# Building a Nanobody Interface on a DUF4358 Domain, Mutation by Mutation

## The target and its site

The target is a DUF4358 domain-containing protein from Paenibacillus, and the chain used here may be one domain of it. The binder is a nanobody, a single antibody domain that reaches its target through three loops: CDR1, CDR2 and CDR3. Nothing was measured in this study: the structures and the effects of the mutations alike were computed by a model, and real binding remains unknown.

Target sequence: MYDLGTEQVEDFLVYTASSNVRADEIVVIKVKDESQIDSVKASIARRIDAQAVKFKDYRPDEYALLEKHVLKVKSHYVLFAVSADAEQIEKAFDEALK

Starting nanobody: EVQLVESGGGLVQPGGSLRLSCTTSTSLFRFYVLGWYRQAPGKQRELVASIYYSGRTEYADSMKGRFTISRDNARNTVFLEMNNLTTEDTAVYYCNARFLLSSRDAEEYWGQGTQVTVSS

The two are predicted to dock like this:
Amino acid sequence: MYDLGTEQVEDFLVYTASSNVRADEIVVIKVKDESQIDSVKASIARRIDAQAVKFKDYRPDEYALLEKHVLKVKSHYVLFAVSADAEQIEKAFDEALK
Amino acid sequence: EVQLVESGGGLVQPGGSLRLSCTTSTSLFRFYVLGWYRQAPGKQRELVASIYYSGRTEYADSMKGRFTISRDNARNTVFLEMNNLTTEDTAVYYCNARFLLSSRDAEEYWGQGTQVTVSS
């Protein structure tokens, strides 16, 4: 799903929908060094492109969720969230990093 | 996969105190809502206390004032301080971790539990 090695990532969490017809996904990645942030963002961009191909013409509502994703970098952490609750998830991410 | 390990349970007399600890295997600990639940024999598992990312706490009504939940993000540990224990507090106590709030079922993790027995 994500092409990231142990040299780049200290820890991560990925939640995906149990159904292939839903776009919901929540990802938090802790990188080992801030220089790895661009590589992680590139992997996320590839994931977004793959999901866009999957949903664009067949699941318009899921494609809309994907388009409204949150991608946020703070310190050594990257948040990527595709959810109806993405704003609430972003707030929780910010609060956890205060 | 997040692993939760409880410790600190044991036998204590009524009126006594115990401190439970739960340590996690993840360095993403700060993104979890942590909780303590308990289950007495023949009863359903019930919430004791929760602590959020911000440090905000919630307690079941019957525990308020006697129990204190706290978290140490640097040590990936959540604590439950239990005071003025009675025989009604006898139960297996479980640590719970829930990752970031969402409209879908977020991943939820449970420890194996630690026995607390209050007996004279």
């Amino acid at each position: 799903m994500y092409d990231l090695g142990t040299e780049q990532v200290e820890d991560f969490l990925v939640y995906t929908a149990s159904s292939n017809v839903r776009a919901d996904e929540i990802v938090v990645i802790k990188v080992k060094d801030e220089s790895q942030i661009d590589s992680v963002k590139a992997s996320i961009a590839r994931r977004i492109d793959a999901q866009a191909v999957k949903f664009k013409d067949y699941r318009p509502d899921e494609y809309a969720l994907l388009e409204k994703h949150v991608l946020k970098v703070k310190s050594h952490y990257v948040l990527f969230a595709v959810s109806a609750d993405a704003e609430q998830i972003e707030k929780a991410f910010d609060e956890a990093l205060k | 996969e997040v692993q939760l390990v409880e410790s600190g349970g044991g036998l204590v007399q009524p009126g006594g105190s115990l401190r439970l600890s739960c340590t996690t295997s993840t360095s993403l600990f700060r993104f979890y809502v942590l909780g303590w639940y308990r289950q007495a024999p023949g009863k359903q598992r019930e919430l004791v206390a929760s602590i959020y990312y911000s440090g905000r706490t919630e307690y079941a009504d019957s525990m308020k004032g006697r129990f204190t939940i706290s978290r140490d993000n640097a040590r990936n540990t959540v604590f439950l301080e239990m005071n003025n224990l009675t025989t009604e507090d006898t139960a297996v106590y479980y640590c719970n971790a829930r990752f970031l709030l969402s409209s879908r079922d977020a991943e939820e993790y449970w420890g194996q539990g630690t026995q607390v027995t209050v007996s004279s």

Residues are numbered sequentially along each chain as shown, not by an antibody scheme.

The site on the target had two halves. One was a set of strands carrying Glu10, Asp11, Phe12, Leu13, Val14, Tyr15, Ile26, Val28, Lys30 and Tyr77. The other was a helix carrying Gln88, Ile89, Ala92, Phe93, Glu95, Ala96 and Leu97. Much of this surface was greasy, with acidic residues at Glu10, Asp11, Asp85 and Glu95.

In the starting model, the binder's CDR1 supplied Thr26 and Ser27, hydrogen bonded to target Asp11, and Leu28 and Phe31, set against the greasy patch. Tyr53 in CDR2 rested on the helix at Ala92 and Ala96. In CDR3, Phe99 covered Leu13, Ile26 and Val28, while Arg104 formed a salt bridge with Asp24. This design was the first running best.

## Ser27His and Leu28Tyr

Both mutations fell in CDR1. Ser27 hydrogen bonded to target Asp11 through its backbone and its side chain. Its neighbor Leu28 lay against Asp11, Phe12, Leu13 and Tyr77.

The double mutant was predicted to bind more weakly than the running best, which stayed in place. The model gave no reliable placement for the new side chains, so their contacts cannot be described. One inference is that two larger, more polar side chains suited this snug stretch poorly.

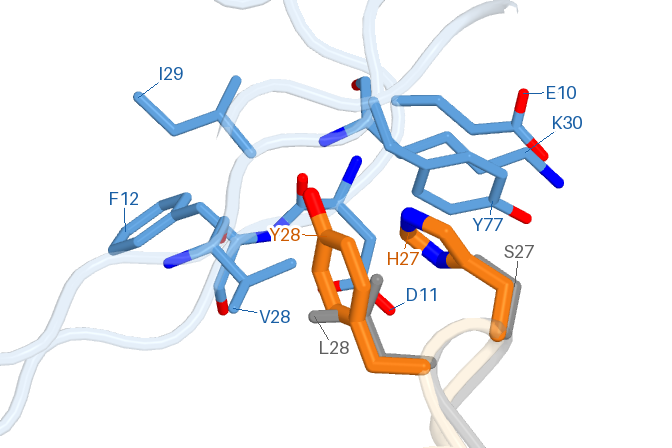
Ser27His and Leu28Tyr, with the variant laid onto the earlier pose: old side chains gray, new ones orange, and target residues, including Asp11, Phe12 and Tyr77, blue. Throughout, dashed lines are the polar contacts of just the one model drawn; the discussion ignores those that don't recur across predictions.

## Leu28Met and Glu107Leu

Leu28 was in the CDR1 position just described. Glu107, in CDR3, sat against the ring of target Tyr15.

Predicted binding was far stronger, and this design became the running best. Met28 kept Asp11, Phe12 and Tyr77 and exchanged Leu13 for Val28. Leu107 stayed on Tyr15. Elsewhere, Arg30 reached Leu97, Leu100 reached Ile89 and Arg104 reached Tyr15, while Ser103 lost its hydrogen bonds to Asp85. A likely contributor was the replacement of a charged side chain by a greasy one beside an aromatic ring, though the two mutations were not separated.

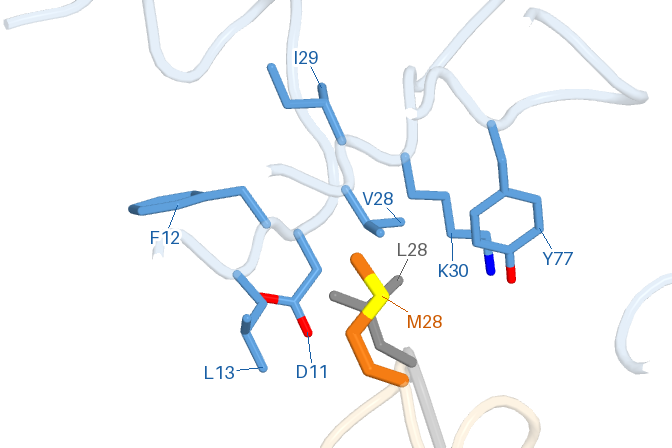
Leu28Met, shown with target residues including Asp11, Phe12, Val28 and Tyr77.

## Phe31Trp and Tyr32Asp

In the running best, Phe31 of CDR1 bridged the two halves of the site, touching Val28 and Tyr77 on the strands and Phe93, Ala96 and Leu97 on the helix. Tyr32 made only slight contact with Leu13.

The pair scored far below the running best in the model, and was not carried forward. Neither new side chain could be placed with confidence. The larger Trp may have been too bulky for the space Phe31 filled, but Asp32 changed at the same time and could equally have been responsible.

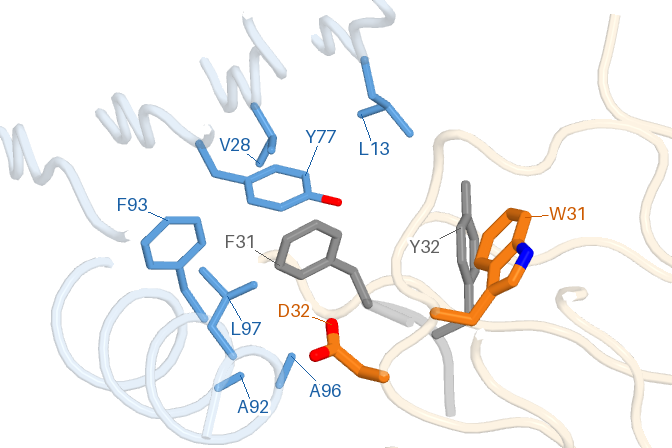
Phe31Trp and Tyr32Asp, with the variant laid onto the earlier pose, near target residues Leu13, Val28, Tyr77, Ala96 and Leu97.

## Tyr32Val, Tyr53Arg and Leu107Phe

This round changed all three loops. Tyr32 grazed Leu13, Tyr53 rested on Ala92, Glu95 and Ala96 of the helix, and Leu107 covered Tyr15.

The triple mutant was expected to reduce affinity by a large margin, so the running best was unchanged. The model did not settle on positions for the three replacements, and contacts therefore offer no explanation. Arg53 could in principle have paired with the acidic Glu95, yet any such benefit did not rescue the combination.

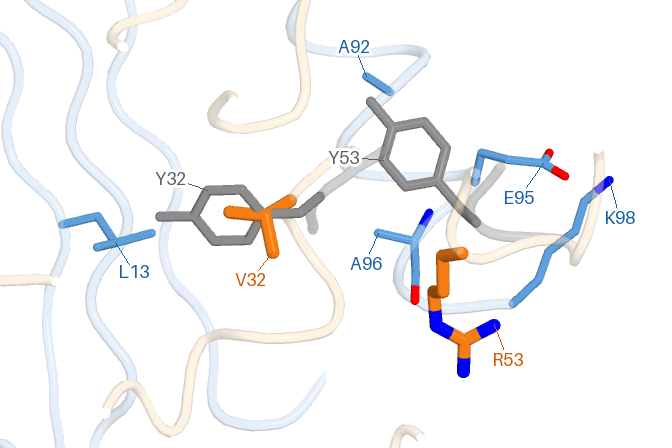
Tyr53Arg and Tyr32Val, near target residues Leu13, Ala92, Glu95 and Ala96.

## Tyr53Trp and Leu100His

Tyr53 held its place on the helix at Ala92, Glu95 and Ala96. Leu100, in CDR3, lay against the same helix at Ile89, Ala92 and Phe93.

These mutations were predicted to be strongly deleterious together, and the running best stood. Again the model offered no dependable view of the new contacts. A plausible reason is that His100 put a polar ring where a greasy side chain had met three nonpolar residues.

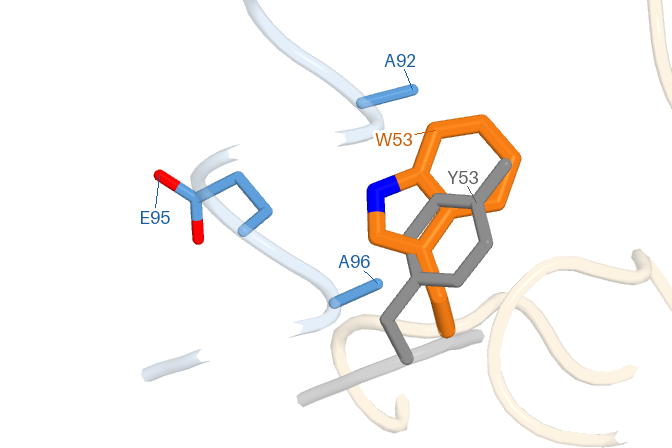
Tyr53Trp, shown with target residues Ala92, Glu95 and Ala96.

## Ser27Asp and Arg104Phe

Ser27 still made its backbone and side-chain hydrogen bonds to Asp11. Arg104, in CDR3, touched Tyr15, formed a salt bridge with Asp24 and hydrogen bonded to Ser83.

Modelled affinity dropped below that of the running best, which was retained. Asp27 kept the backbone hydrogen bond to Asp11, but its negative charge now sat close to both Glu10 and Asp11. Phe104 rested on Tyr15, Asp24 and Ile26 without the salt bridge. The shared inference is unfavorable charge: repulsion at one position and a lost opposite-charge pair at the other.

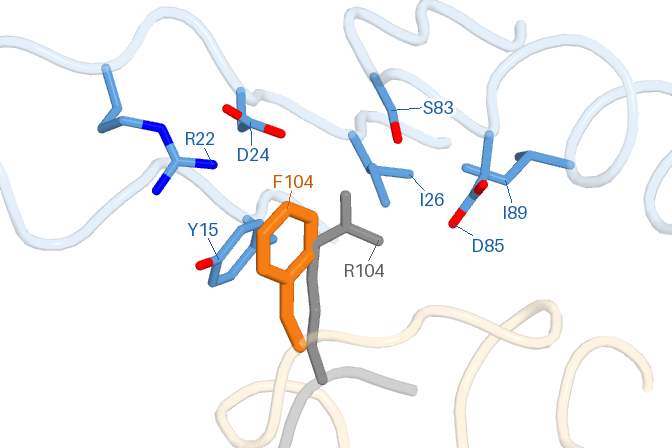
Arg104Phe, shown with target residues including Tyr15, Asp24, Ile26 and Ser83.

## Met28Leu and Phe31Leu

Met28 touched Asp11, Phe12, Val28 and Tyr77. Phe31 still spanned Val28, Tyr77, Phe93, Ala96 and Leu97. The first mutation restored the starting residue at position 28.

The double mutant scored above the running best in the model and replaced it. Leu28 contacted Asp11, Phe12, Lys30 and Tyr77, while Leu31 kept Val28, Tyr77 and Leu97 but gave up Phe93 and Ala96. Thr26 showed a hydrogen bond to Asp11, Ser27 touched Glu10, and Leu107 added Leu13. The smaller Leu31 may have let the loop settle more closely, but this is tentative, since two residues changed.

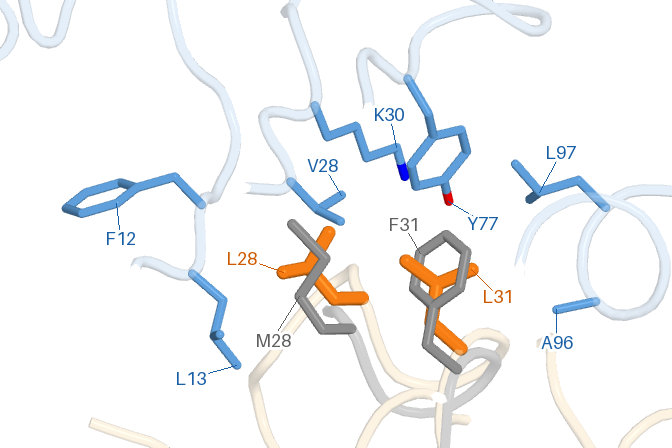
Met28Leu and Phe31Leu, shown with target residues including Phe12, Val28, Lys30, Tyr77 and Leu97.

## Leu31Tyr and Leu107Asp

Leu31 now lay against Val28, Tyr77 and Leu97, and Leu107 against Leu13 and Tyr15.

Predicted binding was much weaker, and the running best was kept. No trustworthy pose emerged for either replacement. Both mutations brought polarity to greasy surroundings, and the full negative charge of Asp107 was probably the harsher mismatch, although the round did not isolate it.

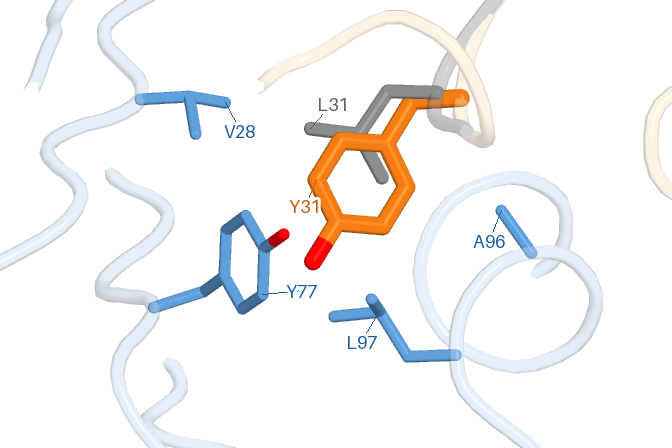
Leu31Tyr, with the variant laid onto the earlier pose, near target residues Val28, Tyr77, Ala96 and Leu97.

## Leu28Met, Arg30Val and Leu31Ala

Three CDR1 residues changed. Leu28 covered Asp11, Phe12, Lys30 and Tyr77. Arg30 touched Leu97, and its side chain hydrogen bonded to the backbone of Ala96. Leu31 rested on Val28, Tyr77 and Leu97.

The triple mutant was predicted to bind far more weakly than the running best, which remained. The model could not place the altered residues reliably. Val30 cannot make the hydrogen bond that Arg30 made, and Ala31 has much less greasy surface than Leu31; either loss might have mattered.

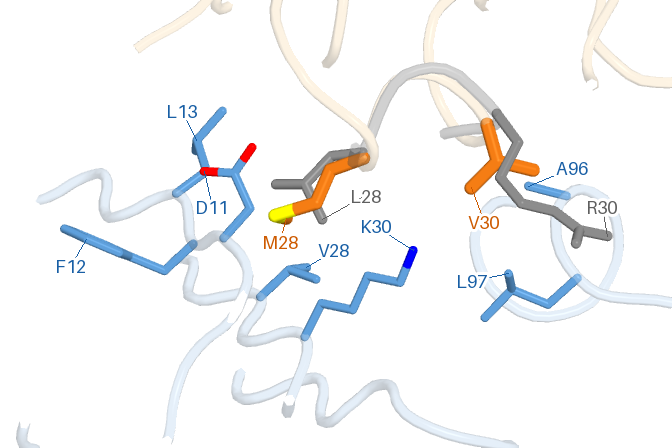
Leu28Met and Arg30Val, with the variant laid onto the earlier pose, near target residues including Asp11, Phe12, Ala96 and Leu97.

## Leu100Tyr and Tyr109Arg

Leu100 rested on Ala92 and Phe93. Tyr109, near the end of CDR3, made marginal contact with Leu13.

A large loss of affinity was expected from this pair, and it was set aside. Tyr100 kept Ala92 but not Phe93, and Arg109 found no lasting contact. The unchanged Arg104 also lost Ile26, its hydrogen bond to Ser83 and its salt bridge with Asp85. That lost charge pairing is one likely reason for the drop.

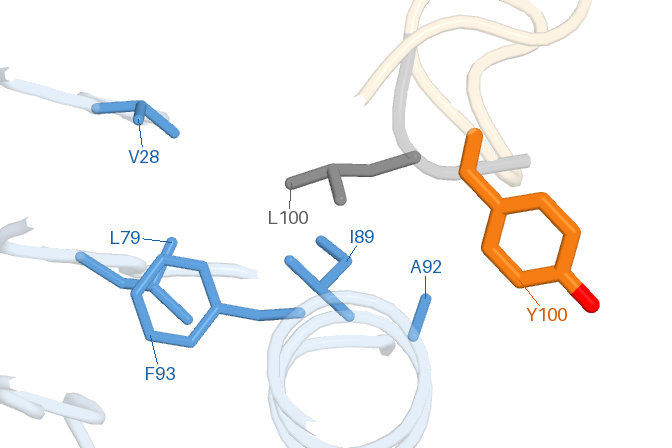
Leu100Tyr, shown with target residues Val28, Leu79, Ile89, Ala92 and Phe93.

## Arg30Leu, Tyr53Val and Arg104His

Arg30 made its hydrogen bond to the backbone of Ala96 and touched Leu97. Tyr53 covered Ala92, Glu95 and Ala96. Arg104 touched Tyr15 and Ile26, hydrogen bonded to Ser83 and formed a salt bridge with Asp85.

The combination scored far below the running best in the model, which therefore stayed. Leu30 touched Ala96 and Leu97 without a hydrogen bond, Val53 lost Glu95, and His104 held no steady contact at all. The simplest inference is that too many polar contacts disappeared at once.

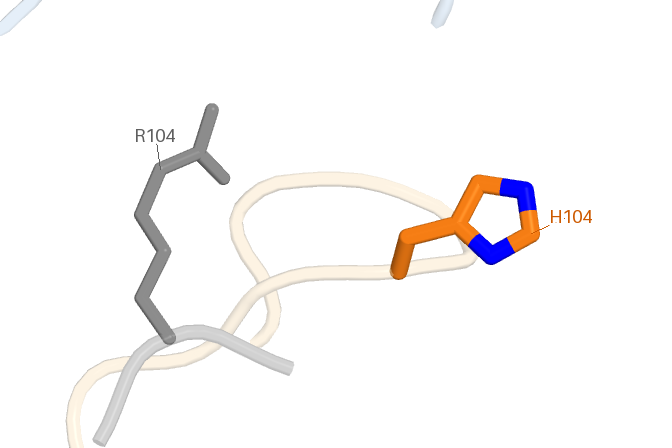
Arg104His, with the old binder laid onto the new pose; no target residue is close enough to be drawn.

## Leu28Ala and Leu100Ala

Leu28 sat on Asp11, Phe12, Lys30 and Tyr77 of the strands, and Leu100 on Ala92 and Phe93 of the helix.

Trimming both was predicted to be severely deleterious, and the running best was untouched. The contacts of the new residues were not resolved. Alanine is much smaller than leucine, so lost greasy contact on both halves of the site is a reasonable explanation.

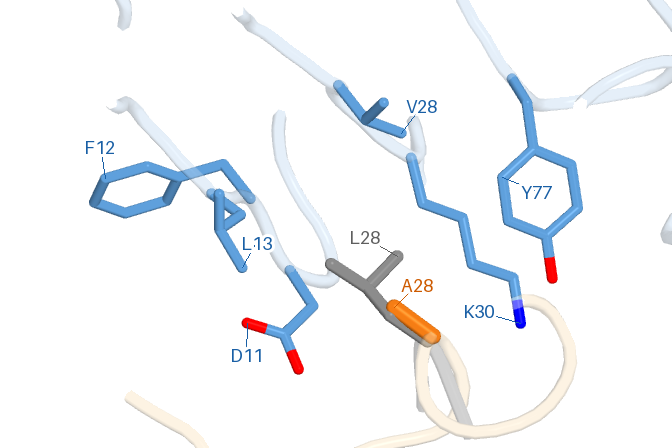
Leu28Ala, with the variant laid onto the earlier pose, near target residues including Asp11, Phe12, Lys30 and Tyr77.

## Thr26Ser and Arg30Gln

Thr26 hydrogen bonded to Asp11. Arg30 had its hydrogen bond to the backbone of Ala96 and its contact with Leu97.

Predicted binding was weaker, and the running best carried on. Ser26 preserved the hydrogen bond to Asp11, and Ser27 gained a backbone hydrogen bond to Lys30. Gln30 kept Leu97 but lost the bond to Ala96, which is the likeliest source of the decline.

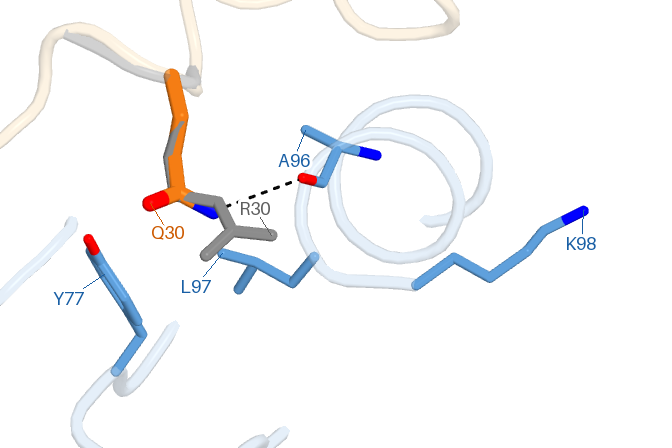
Arg30Gln, shown with target residues Tyr77, Ala96, Leu97 and Lys98.

## Leu28His and Arg30Trp

Leu28 occupied its usual place against Asp11, Phe12, Lys30 and Tyr77, and Arg30 its place beside Ala96 and Leu97.

The model expected these mutations to reduce affinity greatly, and the running best did not change. It gave no firm placement for His28 or Trp30. A polar ring in place of Leu28 and the loss of Arg30's hydrogen bonding are both possible causes.

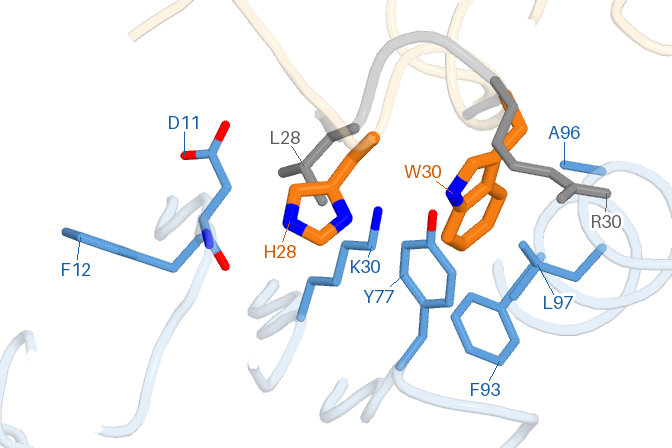
Leu28His and Arg30Trp, with the variant laid onto the earlier pose, near target residues including Asp11, Phe12, Ala96 and Leu97.

## Leu100Arg and Arg104Val

Leu100 lay on Ala92 and Phe93. Arg104 retained its contacts with Tyr15 and Ile26, its hydrogen bond to Ser83 and its salt bridge with Asp85.

Together the mutations were predicted to bind far more weakly, and were dropped. Arg100 hydrogen bonded to Gln88 but left the greasy residues behind. Val104 made no steady contact, and Ala106 lost Tyr15. One new hydrogen bond probably could not repay the lost salt bridge and greasy contacts.

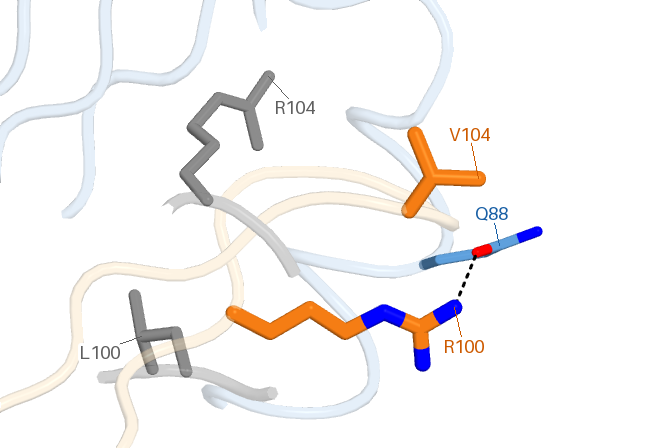
Arg104Val and Leu100Arg, with the old binder laid onto the new pose, near target residue Gln88.

## Ser27Asn and Leu28Ile

Ser27 touched Glu10 and made a backbone hydrogen bond to Asp11. Leu28 covered Asp11, Phe12, Lys30 and Tyr77.

The pair scored below the running best in the model, so that design persisted. Asn27 touched Glu10 and Asp11 and made backbone hydrogen bonds to Asp11 and Lys30. Ile28 gained Leu13 but lost Asp11 and Phe12. Contacts were exchanged more than lost, so they do not clearly explain the result.

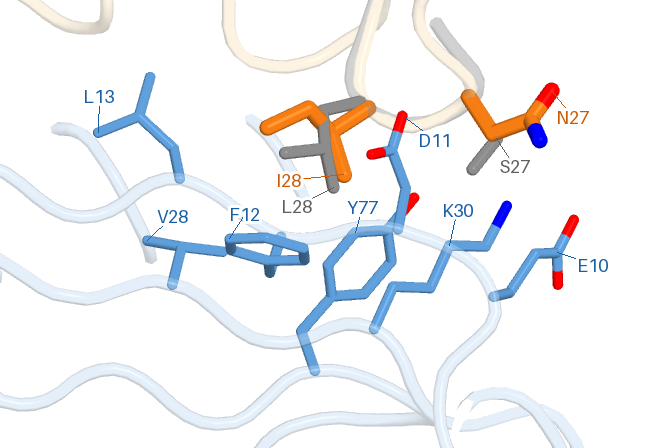
Leu28Ile and Ser27Asn, shown with target residues including Glu10, Asp11, Phe12, Leu13 and Lys30.

## Tyr53His, Leu100Pro and Ser103Pro

Tyr53 rested on Ala92, Glu95 and Ala96. Leu100 touched Ala92 and Phe93. Ser103 had no steady contact with the target.

The triple mutant was predicted to be beneficial and became the running best. His53 kept Ala92 and Ala96 and hydrogen bonded to Glu95. Pro100 kept only Ala92, while Pro103 gained Tyr15. Leu28 and Tyr32 now met Leu13, and Phe99 met Ile26, although Arg104 lost Tyr15 and Ile26. The new polar contact with acidic Glu95 may have helped, but the three mutations were not tried apart.

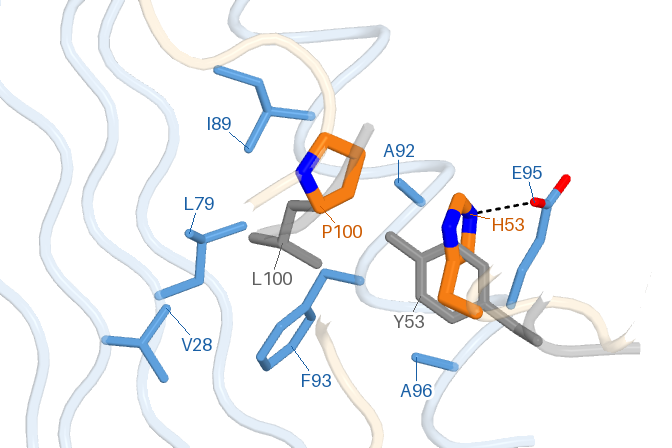
Tyr53His and Leu100Pro, shown with target residues including Ala92, Phe93, Glu95 and Ala96.

## The design that emerged

The last running best was the best design overall, with predicted binding far stronger than at the start. It differed from the starting nanobody by Phe31Leu, Tyr53His, Leu100Pro, Ser103Pro and Glu107Leu.

Final nanobody: EVQLVESGGGLVQPGGSLRLSCTTSTSLFRLYVLGWYRQAPGKQRELVASIYHSGRTEYADSMKGRFTISRDNARNTVFLEMNNLTTEDTAVYYCNARFPLSPRDALEYWGQGTQVTVSS

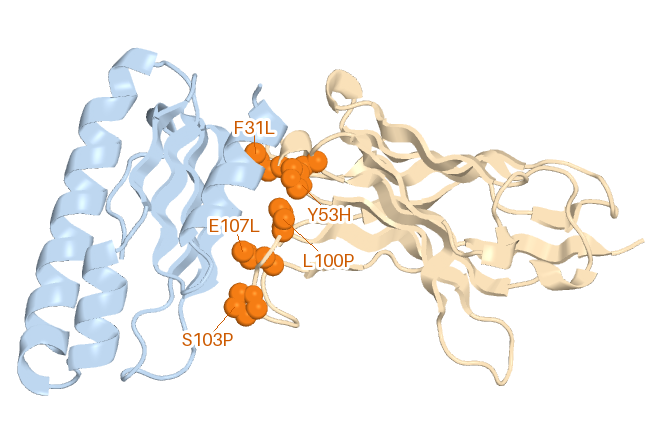
The whole final complex, with the target pale blue, the binder pale orange, and the side chains that differ from the start as orange spheres.

## What this target wants from a binder

The predictions favored a greasy core with polar contacts around it. In CDR1, position 28 did best with Leu or Met; Tyr, Ala, His and Ile all appeared in weaker combinations. Position 31 favored Leu, with Phe also serviceable, whereas Trp, Tyr and Ala came in losing sets. Position 30 favored Arg, which could both touch Leu97 and hydrogen bond to the backbone of Ala96; Gln, Val, Leu and Trp all accompanied losses. Small, uncharged Ser27 suited the acidic edge at Glu10 and Asp11 better than His, Asp or Asn appeared to.

On the helix, position 53 favored His or Tyr, while Arg, Trp and Val fared badly in company. Position 100 accepted Leu or Pro beside Ala92, but His, Tyr, Ala and Arg did not prosper. In CDR3, position 107 favored Leu against Leu13 and Tyr15, and Asp or Phe there came with large predicted losses. Pro103 added contact with Tyr15, and Phe99, never mutated, covered Leu13, Ile26, Val28 and Ile89.

Arg104 is a subtler case. Replacing it with Phe, His or Val always accompanied weaker predicted binding, yet it held no confident contact in the final interface. Keeping it is the cautious choice, not a proven need.

The predictions therefore advise against negative charge near Glu10 and Asp11, polar or undersized side chains at position 28, and acidic residues facing Tyr15. Every round changed at least two residues, so each lesson describes a pattern across combinations, not the measured effect of one mutation.